# Mutating a minibinder against a phosphoribosyltransferase

A tyrosine in a loop of this phosphoribosyltransferase was the site's most distinctive residue, touched by both interface helices of the starting 92-residue minibinder. All structures and binding effects described here were computed, and none was measured.

Target sequence: MKFRNREEAGKLLAGEIKRNLEKTEDVVILAIPRGGVPVAYYVSKETGIPFHMVVTKKITPPYEPEAAIGAIAPDGTFMISSYAYLSEKELEEAKKRALEGALEKLKKYSRGEEPYVKDKTVIVVDDGIATGYTAMVAGEYLKKRGAKKVILAVPVCPVDSVERVKKVFDQVICYHKDNTPFFAVGMFYEDFHQVTDDEMFNYIKKAEKEGLLYKKEGRE

Starting binder sequence: MAYSDIFKEGDSEGEKKVKKIFFKIARGIHIPLVKIFRKIKKAKRAITGDDNTDVDPNDPLSDIFENFMLKLDAVIQKAMNKVLKKVKKKEQ

Computed backbone of the complex, before any changes:
């Protein structure tokens, strides 16, 4: 099975969400940037559910800054992989650096504003998961911010990750579950180009014009 | 996982020794693999001509590597648990 691109994946995922979601009142979509944003746009367009972003940052060890060993959210919520055998000093350095990056990402993508999700059902969307750590950190973060229910929705996931992510998510919607021993999200896409900031923000602008962008509303 | 996080309350001295040894073994396996992965990523960027600083650190190669490392660690943990069972039995 291969999706043509993130547009097709989003449309198919939207169908799966509709089958599995009883009501849309107080439901919001939060996409994991950048690759999750095109997917979430088409899910939003098909379902009518408004969307925005949830930012996280990969944690990397001090000795290898390009190899992820976990993830962190802007409030300091974090998870470290079991294979990350670090000294206490290495862990603290890695967390500090990643938290600074998460806060910078929050400024760049969300104008420094953390998502407003109190009493909402939140659907976290990405273009797929592999280990699920980034998604799980996003889910825990959103629970801490008062989400009533957190749902993971992705076009593709490995069978092995479903049980792991269920420890965080109240519901997991995966359009295509796959049991390949060497799973990568990009294997399931013909076009899996790197989404740029410009491309991502173009989807955000389109969503705003179409009334699909989730905004923090004033309290009146 | 930090070094202090591998120990449980109630671990015997023998169990602590095993956990310390396996931490060193696992670290000695994992760090070189992480560094090899970095070299593979650098080589791919050189071949594709992509010197873009906007490269997402969650690229598809990272997915394969991270999943592989989790599976490898599960094997190491299984081996450690077998040794821990033998130590616990001997100390009883």
């Amino acid at each position: 099975m291969k999706f043509r691109n993130r547009e097709e994946a989003g449309k198919l995922l939207a169908g799966e969400i509709k089958r599995n979601l009883e009501k849309t009142e107080d439901v919001v979509i939060l996409a994991i940037p950048r690759g999750g944003v095109p997917v979430a746009y088409y899910v939003s367009k098909e379902t009518g559910i408004p969307f925005h972003m949830v930012v996280t940052k990969k944690i990397t060890p001090p000795y290898e800054p390009e190899a992820a060993i976990g993830a962190i959210a802007p409030d300091g919520t974090f998870m470290i992989s079991s294979y990350a055998y670090l000294s206490e000093k290495e862990l603290e350095e890695a967390k500090k650096r990643a938290l600074e990056g998460a806060l910078e990402k929050l400024k760049k993508y969300s104008r420094g504003e953390e998502p407003y999700v109190k009493d909402k059902t939140v659907i976290v969307v990405d273009d797929g998961i592999a280990t699920g750590y980034t998604a799980m950190v996003a889910g825990e973060y959103l629970k801490k911010r008062g989400a009533k229910k957190v749902i993971l929705a992705v076009p593709v996931c490995p069978v092995d990750s479903v049980e792991r992510v269920k420890k965080v998510f109240d519901q997991v919607i995966c359009y295509h579950k796959d049991n390949t021993p060497f799973f990568a999200v990009g294997m399931f896409y013909e076009d899996f180009h790197q989404v740029t900031d410009d491309e991502m923000f173009n989807y955000i602008k389109k969503a705003e014009k179409e009334g699909l962008l989730y905004k923090k509303e004033g309290r009146e | 996982m930090a070094y202090s996080d591998i120990f449980k309350e109630g671990d015997s001295e023998g169990e602590k020794k095993v956990k310390k040894i396996f931490f060193k073994i696992a670290r000695g396996i994992h760090i070189p693999l992480v560094k090899i992965f970095r070299k593979i990523k650098k080589a791919k960027r050189a071949i594709t001509g992509d010197d873009n600083t906007d490269v997402d650190p969650n690229d598809p190669l990272s997915d394969i590597f991270e999943n592989f490392m989790l599976k490898l660690d599960a094997v190491i943990q299984k081996a450690m648990n077998k040794v821990l069972k033998k130590v616990k039995k001997k100390e009883q």

Each candidate was made from, and compared with, the parent sequence, meaning the best design up to that point. Mutations always refer to the binder.

## Phe23Leu, Pro60Gly and Leu70Tyr

With Phe23Leu, Pro60Gly and Leu70Tyr, computed binding went down. Leu23, in the first helix, kept target Tyr85 but lost Leu86. In the second helix, Gly60 gave up target Phe192, while Tyr70 traded packing on target Tyr83 and Thr131 for a hydrogen bond to Arg164. Binder Met1 also lost its backbone hydrogen bonds, so the cost may have been widely spread.

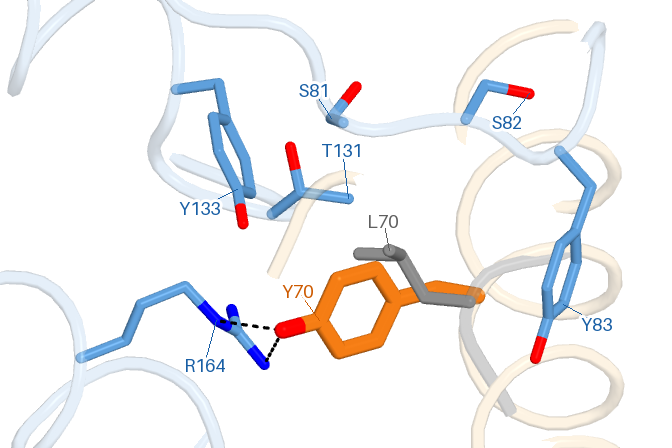
Leu70Tyr near target Tyr83, Thr131, Tyr133 and Arg164, with the old side chain gray, the new one orange and target residues blue. Throughout, dashed lines are the polar contacts of just the one model drawn; the description keeps to bonds found in a majority of the models.

## Tyr3Glu and Val34Phe

The candidate carrying Tyr3Glu and Val34Phe came out ahead in the prediction and became the parent sequence. Position 3 kept its backbone hydrogen bond to target Leu86. In the first helix, valine had reached only target Glu64 and Ala67, whereas Phe34 added Pro61, Tyr63, Ile69 and Tyr83. Filling this largely hydrophobic patch was the likelier source of the gain, though neither mutation was tested alone.

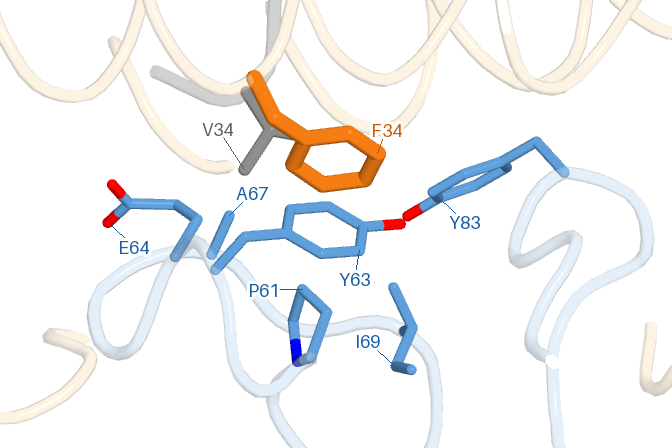
Val34Phe with target Pro61, Tyr63, Glu64, Ala67, Ile69 and Tyr83.

## Phe23Gln, Arg45Tyr and Asp63Ile

Phe23Gln, Arg45Tyr and Asp63Ile together sent computed binding sharply down. The complex could not be placed reliably, leaving no new contacts to interpret. Previously, Phe23 had rested on target Tyr85 and Leu86, Arg45 had paired with target Glu66, and Asp63 had hydrogen-bonded to the backbone of target Val185. Any of these could have mattered.

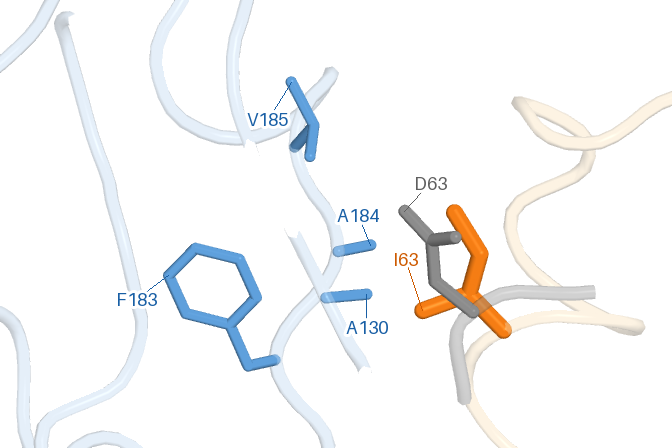
Asp63Ile with target Ala130, Phe183, Ala184 and Val185.

## Ala26Gly and Pro57Val

Computed binding went up with Ala26Gly and Pro57Val, and both were carried forward. Gly26 only grazed target Tyr85, where alanine had packed. In the loop between the helices, Val57 met target Gln194, while proline had made no lasting contact. Neighboring binder residues Val55 and Asp56 gained contacts with target Thr60 and Lys57, suggesting that removing the rigid proline let the loop settle.

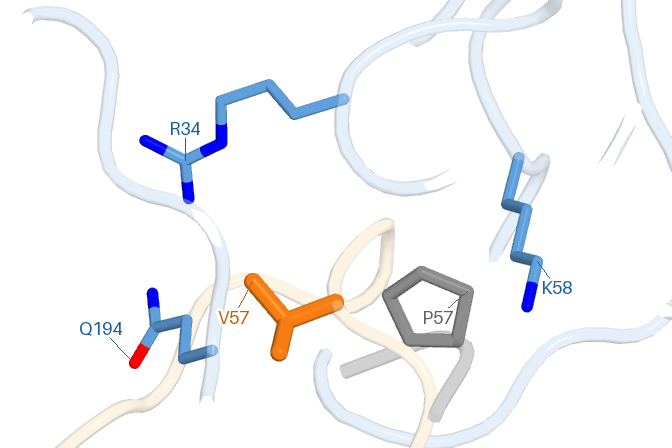
Pro57Val with target Arg34, Lys58 and Gln194.

## Glu66Phe and Asp73Glu

Glu66Phe with Asp73Glu came out behind in the prediction. Phe66, in the second helix, lay against target Ala67, Ala68 and Tyr83, a surface the glutamate had hardly engaged. The longer Glu73 kept the hydrogen bond to target Tyr85 but lost the one to Ser82, and binder Gln77 lost its bond to Tyr85. The added packing evidently did not secure a gain.

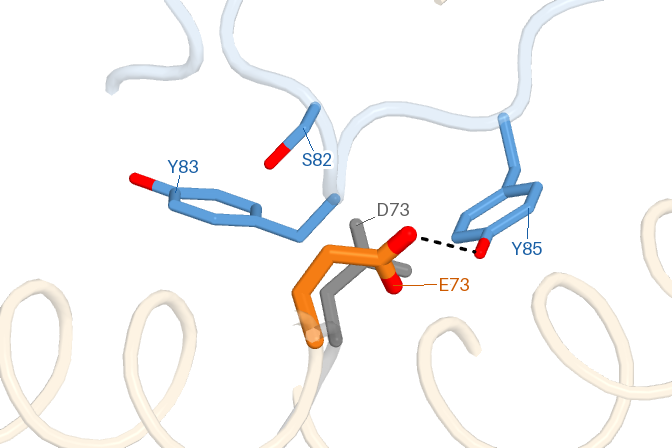
Asp73Glu with target Ser82, Tyr83 and Tyr85.

## His30Ala, Arg38Gly and Asn58Lys

Combining His30Ala, Arg38Gly and Asn58Lys raised computed binding and gave a new parent sequence. The smaller residues in the first helix surrendered most of the packing on target Tyr83 and Tyr85, along with a salt bridge to target Glu64. In the binder loop, asparagine had simply rested on target Phe192. Lys58 kept that contact, added Val185 and formed salt bridges with Asp126 and Asp127. A positive charge reaching this acidic pair plausibly outweighed the losses.

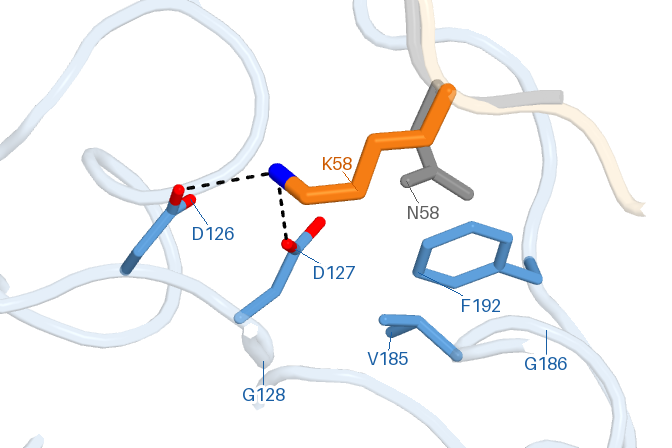
Asn58Lys with target Asp126, Asp127, Val185 and Phe192.

## Arg27Gln, Asp54Glu and Glu66Tyr

After Arg27Gln, Asp54Glu and Glu66Tyr, computed binding fell. Gln27 still held target Tyr85 but lacked the charge to pair with Glu90. Glu54 switched its salt bridge from target Lys57 to Arg34. Tyr66 packed much as phenylalanine had and hydrogen-bonded to the backbone of target Ala68. Both aromatics at this position thus appeared in weaker candidates, although always alongside other mutations.

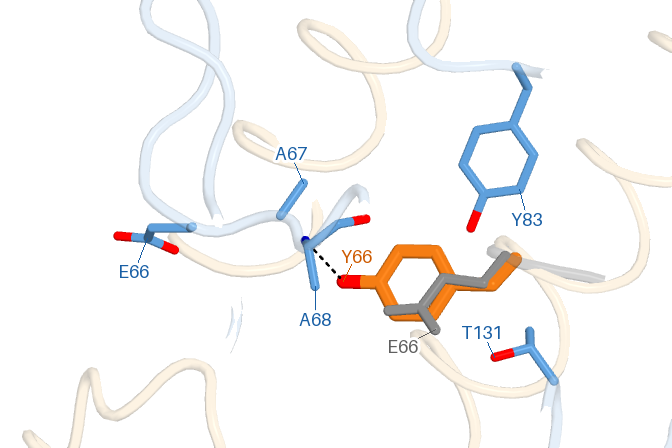
Binder Glu66Tyr with target Glu66, Ala67, Ala68, Tyr83 and Thr131.

## Asp50Ser and Ile64Met

Asp50Ser and Ile64Met left the prediction about level, so the parent sequence stayed. Ser50 dropped a marginal loop contact with target Gln194. Met64, in the second helix, retained target Phe182 and added Ala184, a small extension with no evident benefit.

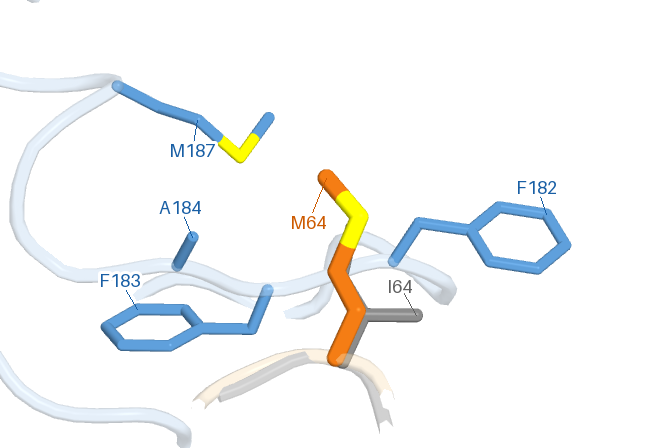
Ile64Met with target Phe182, Phe183, Ala184 and Met187.

## Ala30Gly, Ile64Lys and Lys71Glu

Computed binding hardly moved with Ala30Gly, Ile64Lys and Lys71Glu. Positions 30 and 71 lost contacts that were already faint. Lys64 lay on target Phe182 and Ala184 as methionine had, suggesting that the hydrocarbon part of a lysine could serve here too.

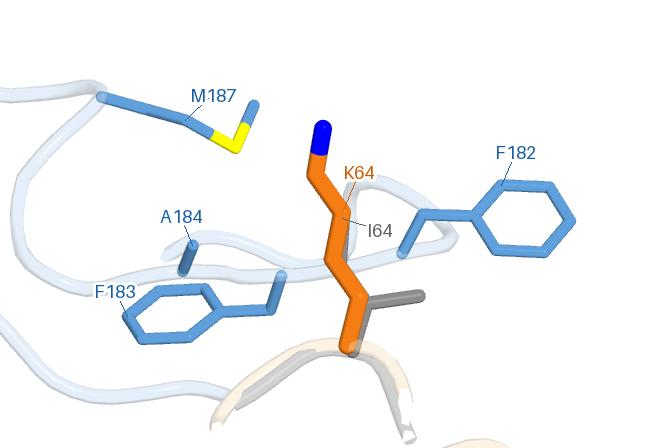
Ile64Lys with target Phe182, Phe183, Ala184 and Met187.

## Asp54Met and Met69Trp

The pair Asp54Met and Met69Trp came out far behind in the prediction. Met54 could not form the salt bridge to target Lys57. In the second helix, Met69 had packed on target Tyr83, but the tryptophan instead met Tyr85 and hydrogen-bonded to Ser82. Binder Met1 lost backbone bonds to target Ser81 and Tyr85, so the bulky ring may have disturbed the fit around this target loop.

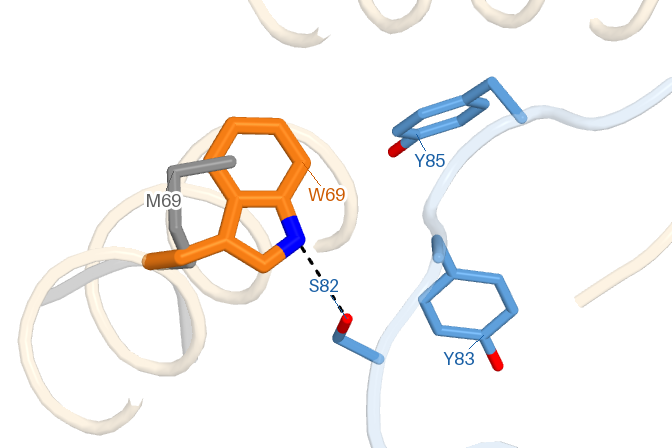
Met69Trp with target Ser82, Tyr83 and Tyr85.

## Lys41His and Asp50Tyr

Lys41His and Asp50Tyr made little difference to computed binding. His41, in the first helix, replaced lysine's hydrogen bond to the backbone of target Glu66 with packing and a bond to its side chain. Tyr50 only brushed target Gln194, like the aspartate before it. New salt bridges elsewhere brought no net gain.

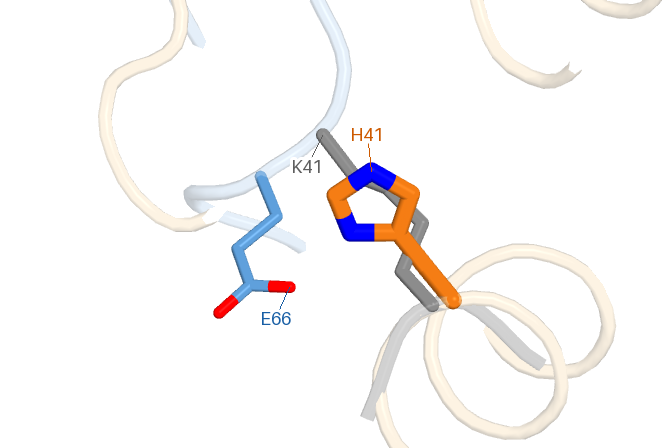
Lys41His with target Glu66.

## Ala2Trp and Asp73Phe

With Ala2Trp and Asp73Phe, the prediction was essentially unchanged. Near the binder's N-terminus, Trp2 extended alanine's contact with target Leu91 to Phe78, Ile80 and Leu86. Phe73 still packed on target Ser82, Tyr83 and Tyr85, but the hydrogen bonds from binder positions 73 and 77 disappeared. Gains and losses may have cancelled, and those bonds were apparently not indispensable.

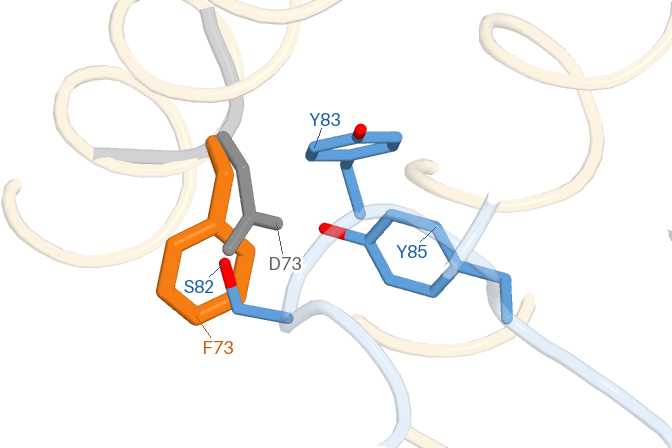
Asp73Phe with target Ser82, Tyr83 and Tyr85.

## Val55Asp and Leu70Val

Val55Asp plus Leu70Val lowered computed binding. Asp55 gave up packing on target Thr60 and Ala68 and paired with Lys57 and Lys105, while binder Asp54 and Asp56 lost their bridges to Lys57. The added acid seemed mainly to compete with its neighbors. The shorter Val70 lost target Thr131, as tyrosine had earlier.

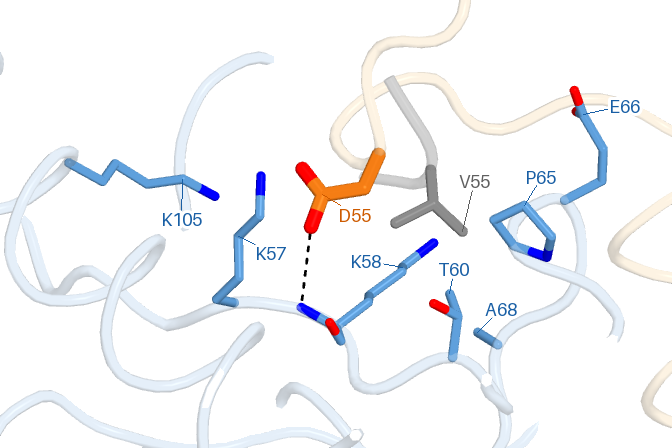
Val55Asp with target Lys57, Lys58, Thr60, Ala68 and Lys105.

## Lys58Asn and Met69Gln

Lys58Asn together with Met69Gln came out behind in the prediction. Restoring asparagine removed the salt bridges to target Asp126 and Asp127 and left only glancing contacts. Gln69 still packed on target Tyr83. This supported a role for the binder's lysine, although the more polar residue at position 69 could have contributed.

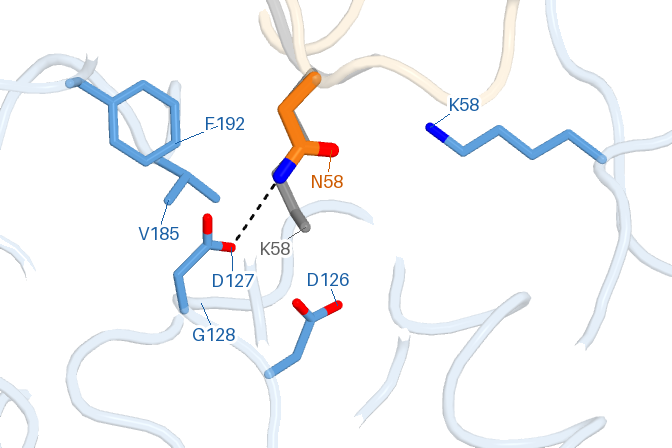
Binder Lys58Asn with target Lys58, Asp126, Asp127, Val185 and Phe192.

## Pro60Trp and Ile76Trp

Computed binding held roughly steady with Pro60Trp and Ile76Trp, both in the second helix. Trp60 covered target Ala184, Gly186 and Met187, where proline had only grazed Ala184. Trp76 remained as marginal to target Tyr85 as isoleucine had been. The contacts did not explain why the added packing brought no gain.

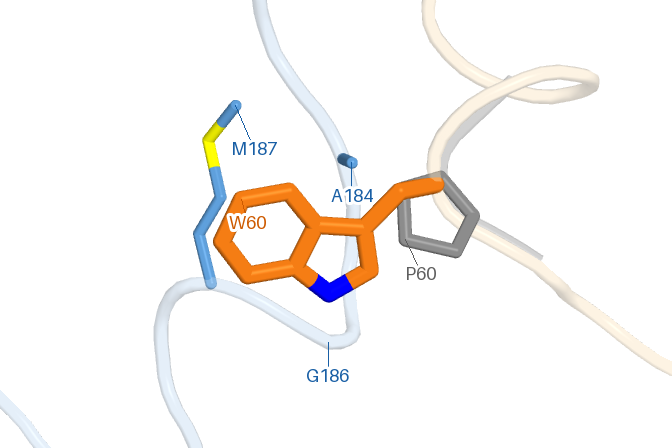
Pro60Trp with target Ala184, Gly186 and Met187.

## The resulting design

The best design carried Tyr3Glu, Ala26Gly, His30Ala, Val34Phe, Arg38Gly, Pro57Val and Asn58Lys. It came out far ahead of the start in the prediction, with a confidently modelled interface.

Final binder sequence: MAESDIFKEGDSEGEKKVKKIFFKIGRGIAIPLFKIFGKIKKAKRAITGDDNTDVDVKDPLSDIFENFMLKLDAVIQKAMNKVLKKVKKKEQ

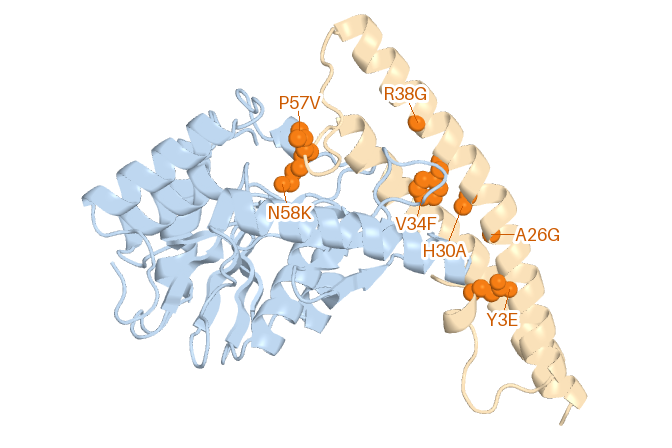
The final complex, with the target pale blue, the binder pale orange and side chains that differ from the start as orange spheres.

## What this target wants from a binder

Because mutations came in groups, preferences at single positions remained inferences. The predictions favored an aromatic at binder position 34, against the patch around target Tyr63, Ile69 and Tyr83, and a lysine at binder position 58, reaching target Asp126 and Asp127. In the same binder loop, they favored valines at 55 and 57, with aspartates at 54 and 56 facing target Lys57.

Around target Tyr83 and Tyr85, the favored arrangement kept binder Phe23, Met69 and Leu70 for hydrophobic packing, Arg27 for its bridge to target Glu90, and the N-terminal backbone hydrogen bonds. Binder Asp73 and Gln77 supplied further hydrogen bonds, though these looked replaceable. Binder Arg45 and Asp63 seemed prudent to keep, whereas positions 41, 50, 64 and 76 appeared tolerant.

The predictions argued against aromatics at binder position 66, tryptophan at 69, tyrosine or valine at 70, another acid at 55, and removing the charge at 27, 54 or 58. Extra contact area alone did not reliably raise computed binding.